Client: My target is a thioredoxin family protein from Priestia: MRILQGTTTHFSDLLKNGITIVHFFLPNTPHRRIMKQFFHQASKEFEQEVTLIEVDGEKNKEDILRFSVVIAPTILVFKDGEERERLVGIHMPFELINTINKYCLKFDIKKIPSEYI

My starting binder is: ELEKAIQRFLDDNGIGDFVFPGLEENSPEVVIRNLREYLESAKDIRSKSQFERIKKVFEKIIKKLEAQ

Predicted structure:
């Protein structure tokens, strides 16, 4: 999993191809550290390479408005430049795995049962 | 304001999620969408009693925004 800092105006280029996760956070909060750990755990089960963009919501208020994000943490999942999922609030590793792998394999839902855990 | 009211509710109930600064700069429709999506997530993560408290408060806020 490639991890990038979302401080650039080139989001559109980063979102164009493959699967990209955009994690909007507030610094100095427990959820930032918790979600970082959860993404690390979940990435071991992602069925393809994904890009994770970390966006500091205090430094990037324009992006908060542009992407219509209200609550920290918020996780957006993009596939080929299009927002496909919006996960609002803390999400567990199994929720991240199920959500991401849905878009890695357009038909193979049997690999990761929704009730796994 | 609404931002502070939501944040106070989350803090008072020990919920570790936060409202981004500038909530009122969003349209009511955007705020409603995000509150509903939060409720969908909370249903699976929170205890039933805690979820019902969140649901009760957030649905009141949603109805208030819809009446505008």
């Amino acid at each position: 999993m490639r991890i990038l800092q979302g401080t650039t105006t080139h989001f559109s280029d980063l979102l164009k191809n493959g699967i990209t996760i955009v994690h909007f956070f507030l610094p100095n909060t427990p959820h930032r550290r918790i979600m970082k750990q959860f993404f690390h755990q979940a990435s071991k089960e992602f069925e393809q390479e994904v890009t994770l963009i970390e966006v500091d919501g205090e430094k990037n208020k324009e992006d908060i408005l542009r992407f219509s994000v209200v609550i920290a943490p918020t996780i957006l999942v993009f596939k080929d430049g299009e927002e496909r999922e919006r996960l609002v609030g803390i999400h567990m590793p199994f929720e991240l795995i199920n959500t991401i792998n849905k878009y890695c394999l357009k038909f193979d839902i049997k690999k990761i049962p929704s009730e796994y855990i | 304001e609404l931002e502070k009211a939501i944040q106070r509710f989350l803090d008072d109930n020990g919920i570790g999620d936060f409202v981004f600064p500038g909530l009122e700069e969003n349209s009511p429709e955007v705020v409603i969408r995000n509150l509903r999506e939060y409720l969908e997530s909370a249903k699976d993560i929170r205890s039933k009693s805690q979820f019902e408290r969140i649901k009760k408060v957030f649905e009141k806020i949603i109805k208030k925004l819809e009446a505008q």

Consultant: Every structure here is modelled, so each effect on binding is a prediction rather than a measurement.

Client: Does the binder replacement N26Q weaken or strengthen binding to the target?

Consultant: It strengthens predicted binding. In the binder's loop, N26 only grazes target L65, S68 and V70. Q26 hydrogen-bonds to the target backbone at I64 and V69 and rests against L65, so the extra methylene probably brings the amide within reach. This variant becomes the reference, the best design so far, on which the next step builds.

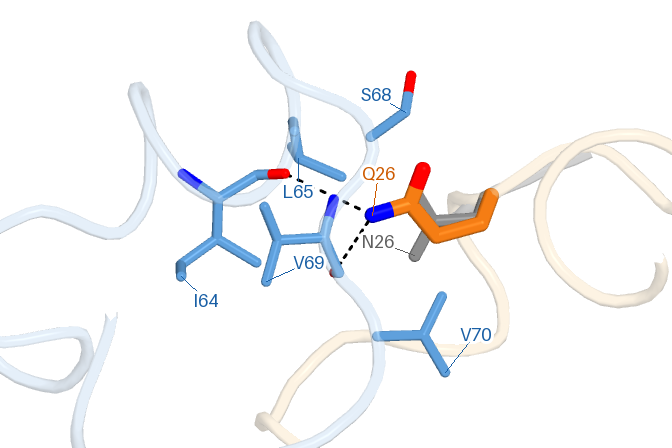
N26Q, with the old side chain gray, the new one orange, and target I64, L65, S68, V69 and V70 blue. Throughout, dashed lines are the polar contacts of just the one model drawn; the discussion ignores those that don't recur across predictions.

Client: Would ordering R33E give me a better binder than I have now?

Consultant: No, an equivalent one is predicted. R33, in the binder's second helix, forms a salt bridge with target E83 but also lies against the positive target R86. E33 has no lasting target contact. Losing an attraction and a repulsion together may even out, and the reference keeps R33.

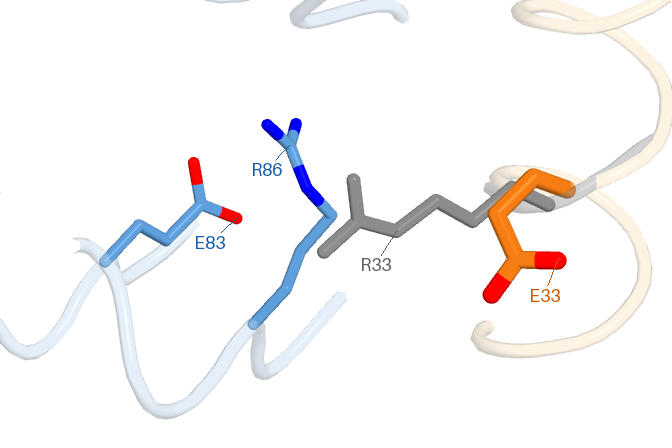
R33E beside target E83 and R86.

Client: Does the E25Q variant bind the target more tightly than the reference does?

Consultant: No, just as tightly in the predictions. Either side chain at this loop position leans on target L65, which suggests the contact doesn't depend on the charge. E25 stays.

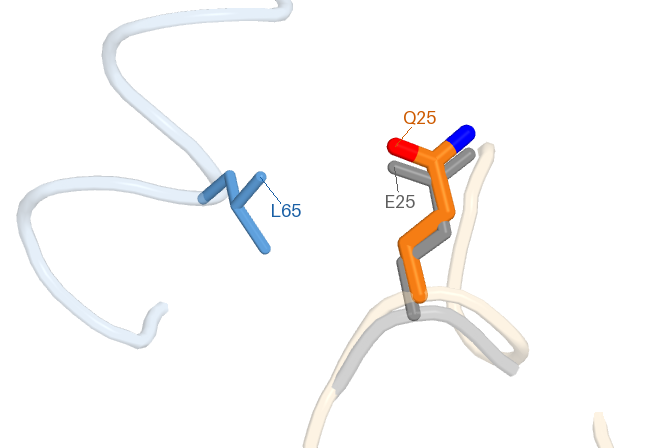
E25Q beside target L65.

Client: Is binding to the target diminished in the N34K variant?

Consultant: Yes, predicted binding is greatly diminished. From the second helix, N34 hydrogen-bonds to target R86 and the backbone of S68 while sitting against V70. The lysine variant has no reliable placement on the target. A long, positive side chain near R86 plausibly cannot stand in for the compact amide.

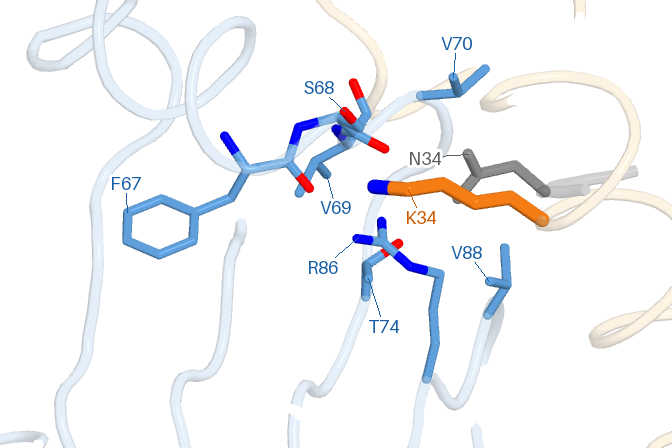
N34K laid onto the reference's pose, with target residues including S68, V70 and R86.

Client: What's the verdict on V31M?

Consultant: Unfavourable, with weaker binding expected. V31, also in the second helix, only brushes target V70, and the methionine variant cannot be positioned with confidence. So light a contact doesn't explain the loss, though there may be little room for a longer side chain.

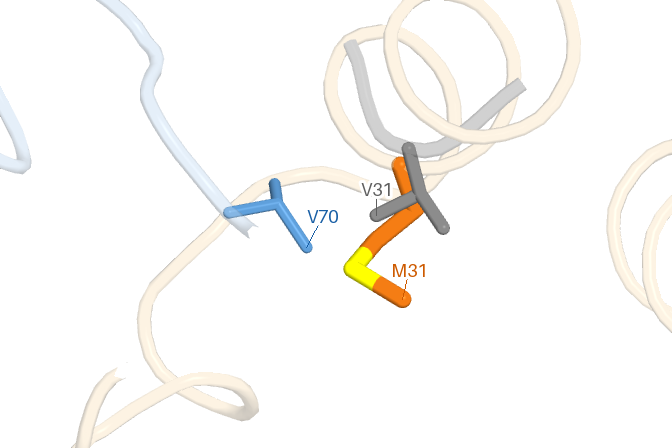
V31M beside target V70.

Client: Tell me whether D44K leaves the binder binding the target better or worse than the reference.

Consultant: Neither; modelled binding looks about equal. D44 in the second helix puts a negative charge near target E95. Lysine removes that mismatch but hardly reaches E95, and the binder's N34 and S41 lose contact with target R86 and H91, respectively. The reference keeps D44.

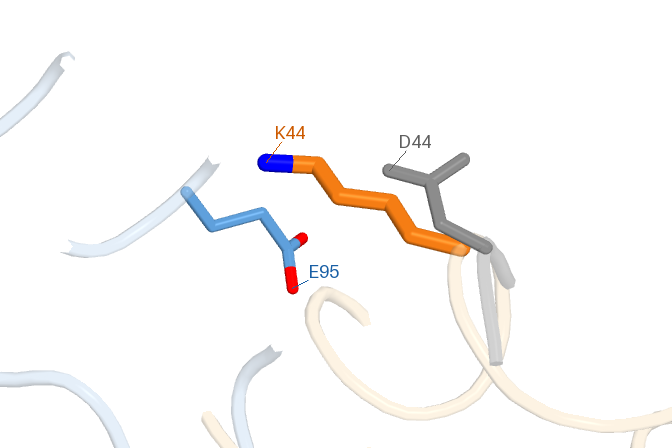
D44K beside target E95.

Client: Does N34H weaken or strengthen binding?

Consultant: It sharply weakens predicted binding, leaving no dependable bound arrangement. Histidine can form hydrogen bonds, but its ring probably cannot match the way asparagine fits against target V70 while reaching R86 and the S68 backbone.

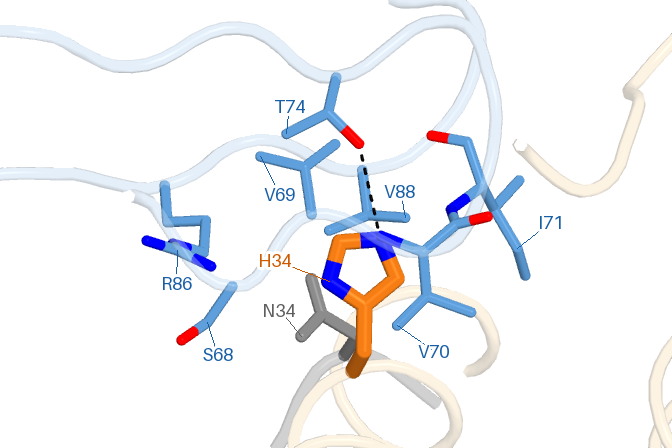
N34H among target residues including S68, V70 and R86.

Client: Would ordering F20K give me a better binder?

Consultant: No, a worse one is predicted. The loop's F20 nestles among target F24, F25, L26, G57, I64 and V69 through A72, and its backbone hydrogen-bonds to that of V70. K20 merely skims target G57, K61 and I64, presumably because a charge is costly to bury in this largely hydrophobic pocket. The binder also shifts: its F18 leaves target L26, T29 and H31 for V70, while its D17 hydrogen-bonds to target H31 and A72.

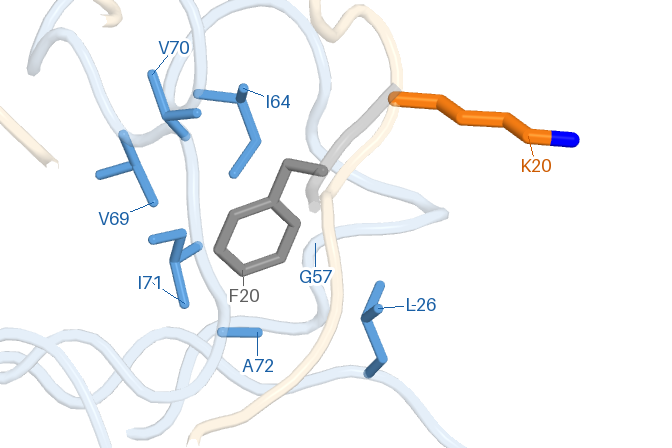
F20K with target L26, G57, I64 and V69 through A72.

Client: Does the Q26M variant bind more tightly than the reference?

Consultant: No, far less tightly by prediction, and its position on the target is uncertain. Methionine has similar reach to glutamine but lacks the amide that bonds to the target backbone at I64 and V69. That suggests length alone is not enough, so Q26 stays.

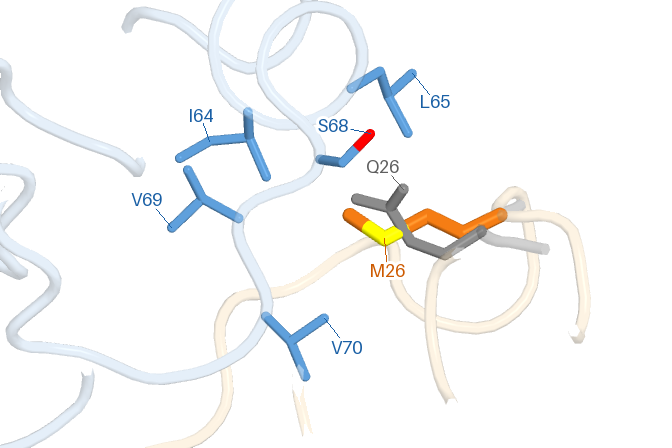
Q26M with target I64, L65, S68, V69 and V70.

Client: Is binding diminished in the F20H variant?

Consultant: Yes, computed binding is diminished. H20 keeps the backbone bond to target V70 and most of phenylalanine's neighbours, though not G57. Elsewhere, binder E25 loses target L65 and binder N34 loses target R86, which now forms a salt bridge with binder E37. The smaller, more polar ring probably suits the pocket less well, even though it occupies it.

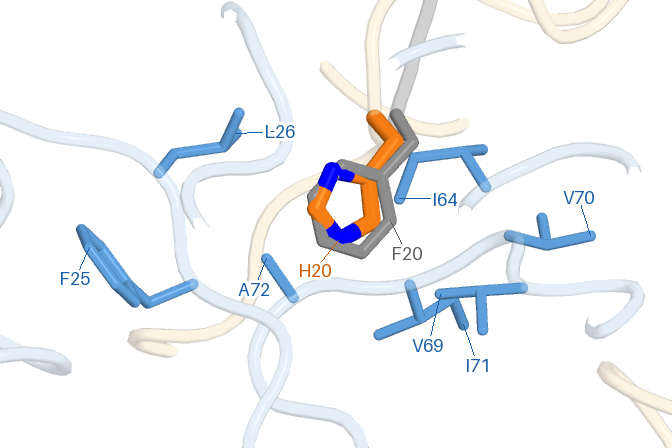
F20H with target F25, L26, I64 and V69 through A72.

Client: What's the verdict on L23S?

Consultant: Unfavourable, with much weaker binding expected. L23 in the loop lies against target V70, and the serine variant yields no trustworthy complex. A small polar side chain likely gives up that hydrophobic cover and may also support the loop's shape less well.

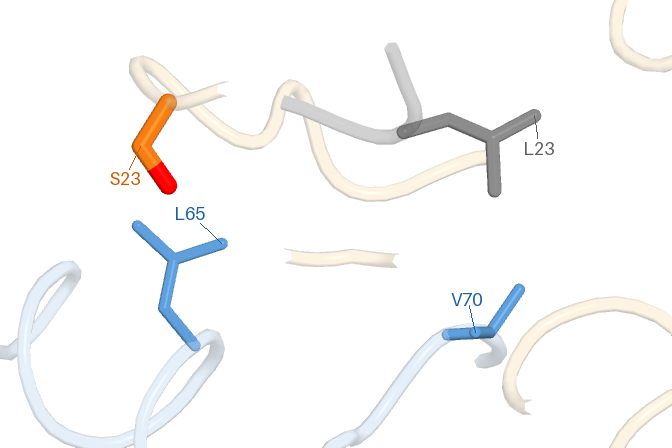
L23S laid onto the reference's pose, with target L65 and V70.

Client: Tell me whether Y38F leaves binding better or worse than the reference.

Consultant: Neither; predicted binding is about equal. Both rings extend from the second helix onto target I71, V88 and G89, so the hydroxyl appears dispensable. Binder N34 loses its hydrogen bond to target R86 without evident cost. Y38 is retained.

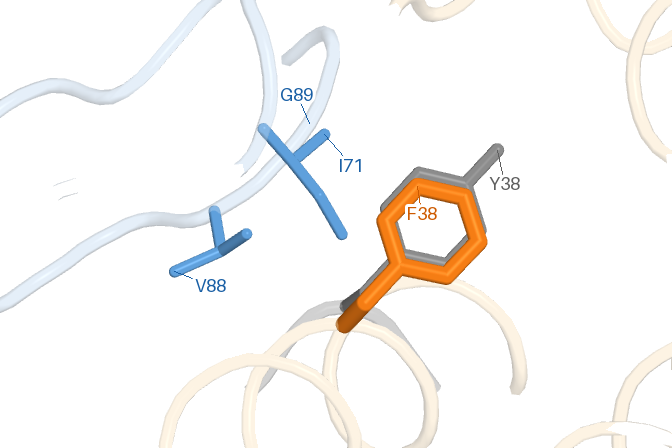
Y38F with target I71, V88 and G89.

Client: Does S41I weaken or strengthen binding?

Consultant: It weakens modelled binding severely. S41, in the second helix, hydrogen-bonds to the backbone of target V88 and touches H91. The isoleucine variant cannot be placed reliably. It has no hydroxyl for that bond, and its branched bulk may crowd a spot where the helix runs close to the target.

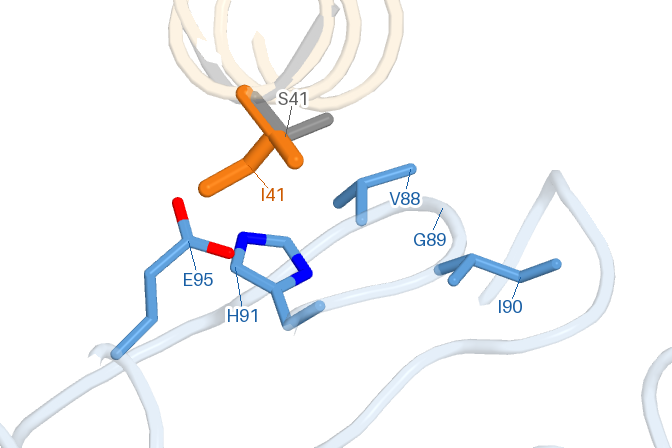
S41I laid onto the reference's pose, with target V88 through H91 and E95.

Client: Would ordering N34L give me a better binder than I have now?

Consultant: No, a far worse one is predicted, with no convincing bound structure. Leucine is close to asparagine in shape but cannot hydrogen-bond through its side chain to the target's S68 backbone. Together with lysine and histidine, it suggests this position needs both compactness and the appropriate polar group.

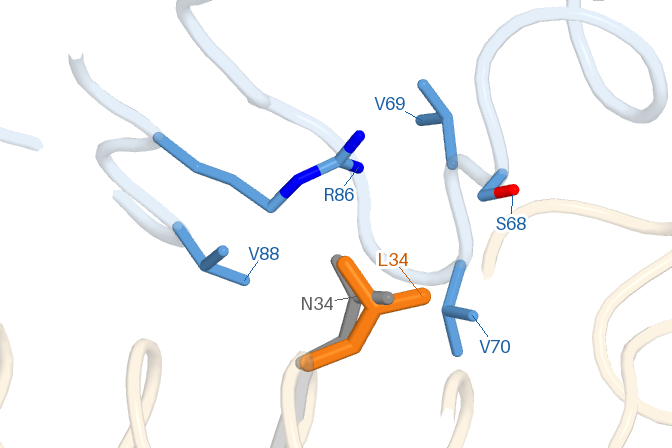
N34L laid onto the reference's pose, with target S68, V69, V70, R86 and V88.

Client: Does the E37L variant bind more tightly than the reference?

Consultant: Yes, more tightly in the predictions. E37 in the second helix rests on target V88, whereas L37 lies against both V88 and R86. Leucine probably suits the nonpolar surface made by valine and arginine's hydrocarbon stem. Binder S41 loses its contact with target H91, but the variant becomes the reference, carrying N26Q and E37L.

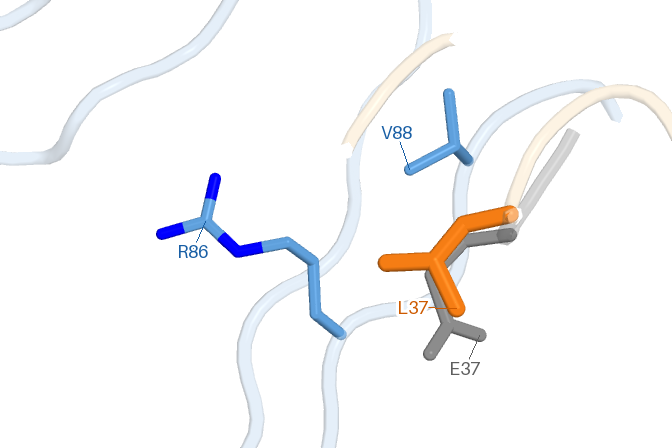
E37L beside target R86 and V88.

Client: Is binding diminished in the F20D variant?

Consultant: Yes, it is predicted to be diminished. D20 forms a salt bridge and a backbone hydrogen bond with target K61, but gives up phenylalanine's pocket contacts and the backbone bond to target V70. Binder F18 again trades target L26, T29 and H31 for V70, while binder D17 meets target L26 and A72. The new contacts apparently cannot make up for the missing ring.

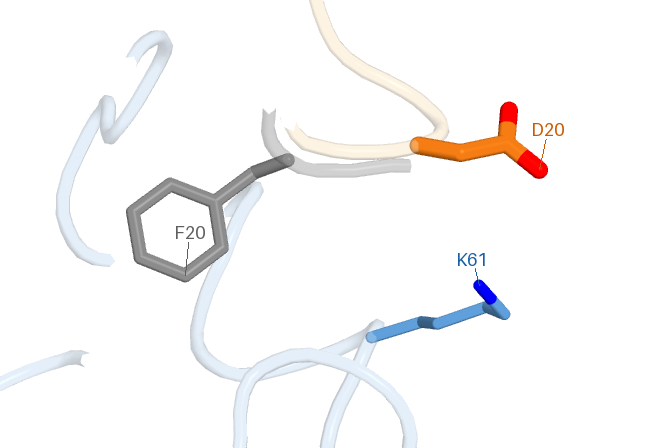
F20D beside target K61, with the old binder laid onto the new pose.

Client: What's the verdict on Y38E?

Consultant: Unfavourable, with weaker computed binding. E38 still touches target I71 but loses V88 and G89. Since phenylalanine is tolerated here, the broad ring surface is probably what matters, and a charged, flexible side chain covers this patch poorly.

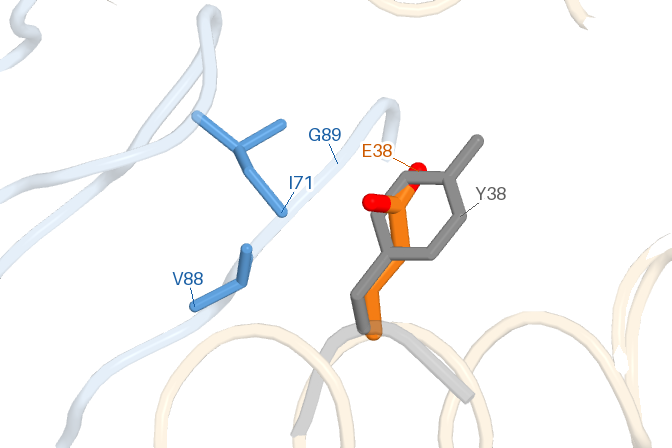
Y38E with target I71, V88 and G89.

Client: Tell me whether F18L leaves binding better or worse than the reference.

Consultant: Neither; expected binding is about equal. F18 in the loop contacts target L26, T29 and H31, and its backbone hydrogen-bonds to that of A72. Leucine keeps H31 and the backbone bond, which seems to be enough. The reference keeps F18.

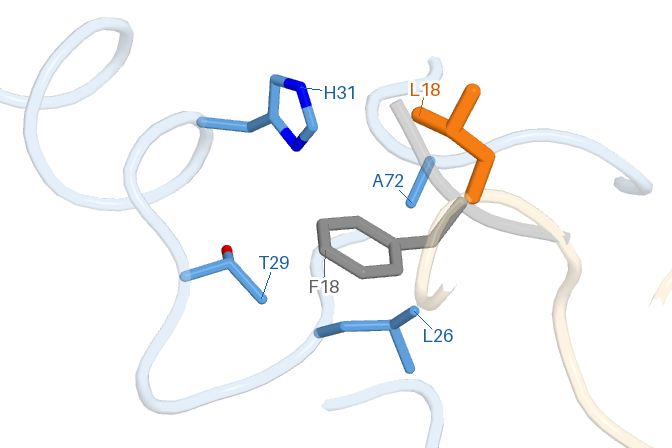
F18L with target L26, T29, H31 and A72.

Client: Does D17V weaken or strengthen binding?

Consultant: It greatly strengthens predicted binding and is carried into the reference. D17 in the loop only grazes target I71, A72, P73 and I90, and V17 just brushes I71. Binder V31 now settles against target V70, while binder F18 loses target L26 and binder R33 loses its salt bridge to target E83. These contacts don't explain so large a gain. Removing a charge beside a nonpolar surface may help, or valine may steady the loop.

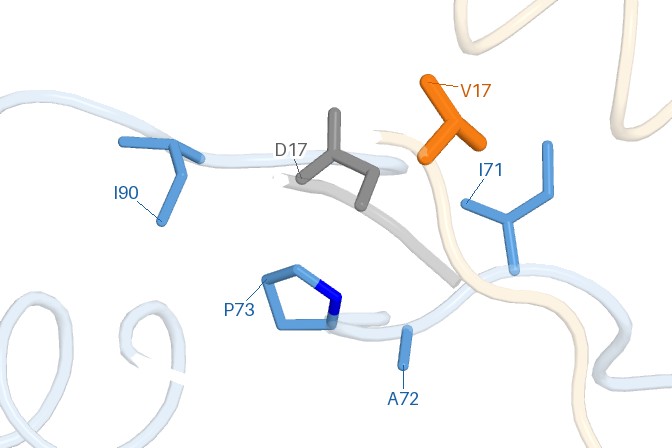
D17V with target I71, A72, P73 and I90.

Client: Which design comes out best overall?

Consultant: The one combining D17V, N26Q and E37L, which has a confidently modelled interface and far better predicted binding than the start. Its sequence is: ELEKAIQRFLDDNGIGVFVFPGLEEQSPEVVIRNLRLYLESAKDIRSKSQFERIKKVFEKIIKKLEAQ

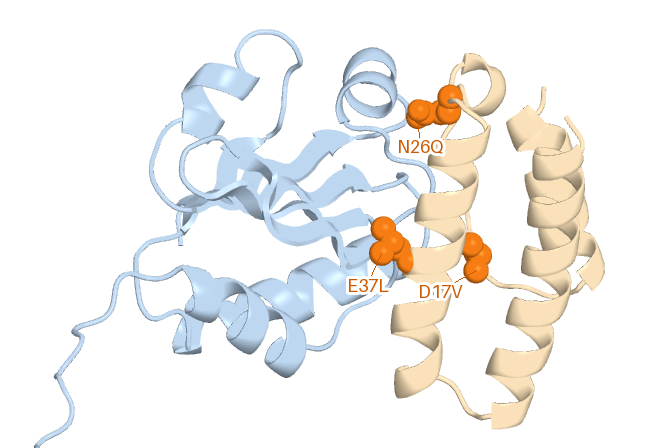
The whole final complex, with the target pale blue, the binder pale orange and the side chains that differ from the start as orange spheres.

Client: So what does this target want from a binder?

Consultant: The predictions favour hydrophobic cover combined with hydrogen bonds to the target's backbone. In the binder's loop, that means phenylalanine at 20 for the pocket, leucine at 23 against target V70, glutamine at 26 to reach the backbone of target I64 and V69, and valine over aspartate at 17.

Along the binder's second helix, they favour asparagine at 34 and serine at 41, small polar side chains that bond to the backbone of target S68 and V88. Between them, leucine at 37 and an aromatic ring at 38 cover the surface around target V88.

They disfavour charged or polar side chains at binder position 20, serine at 23, glutamate at 38, added bulk at 31 or 34, and hydrophobic replacements at 26, 34 or 41. Leucine at 18 and the charge changes tried at 25, 33 and 44 leave predicted binding about level, so those positions appear to offer more freedom.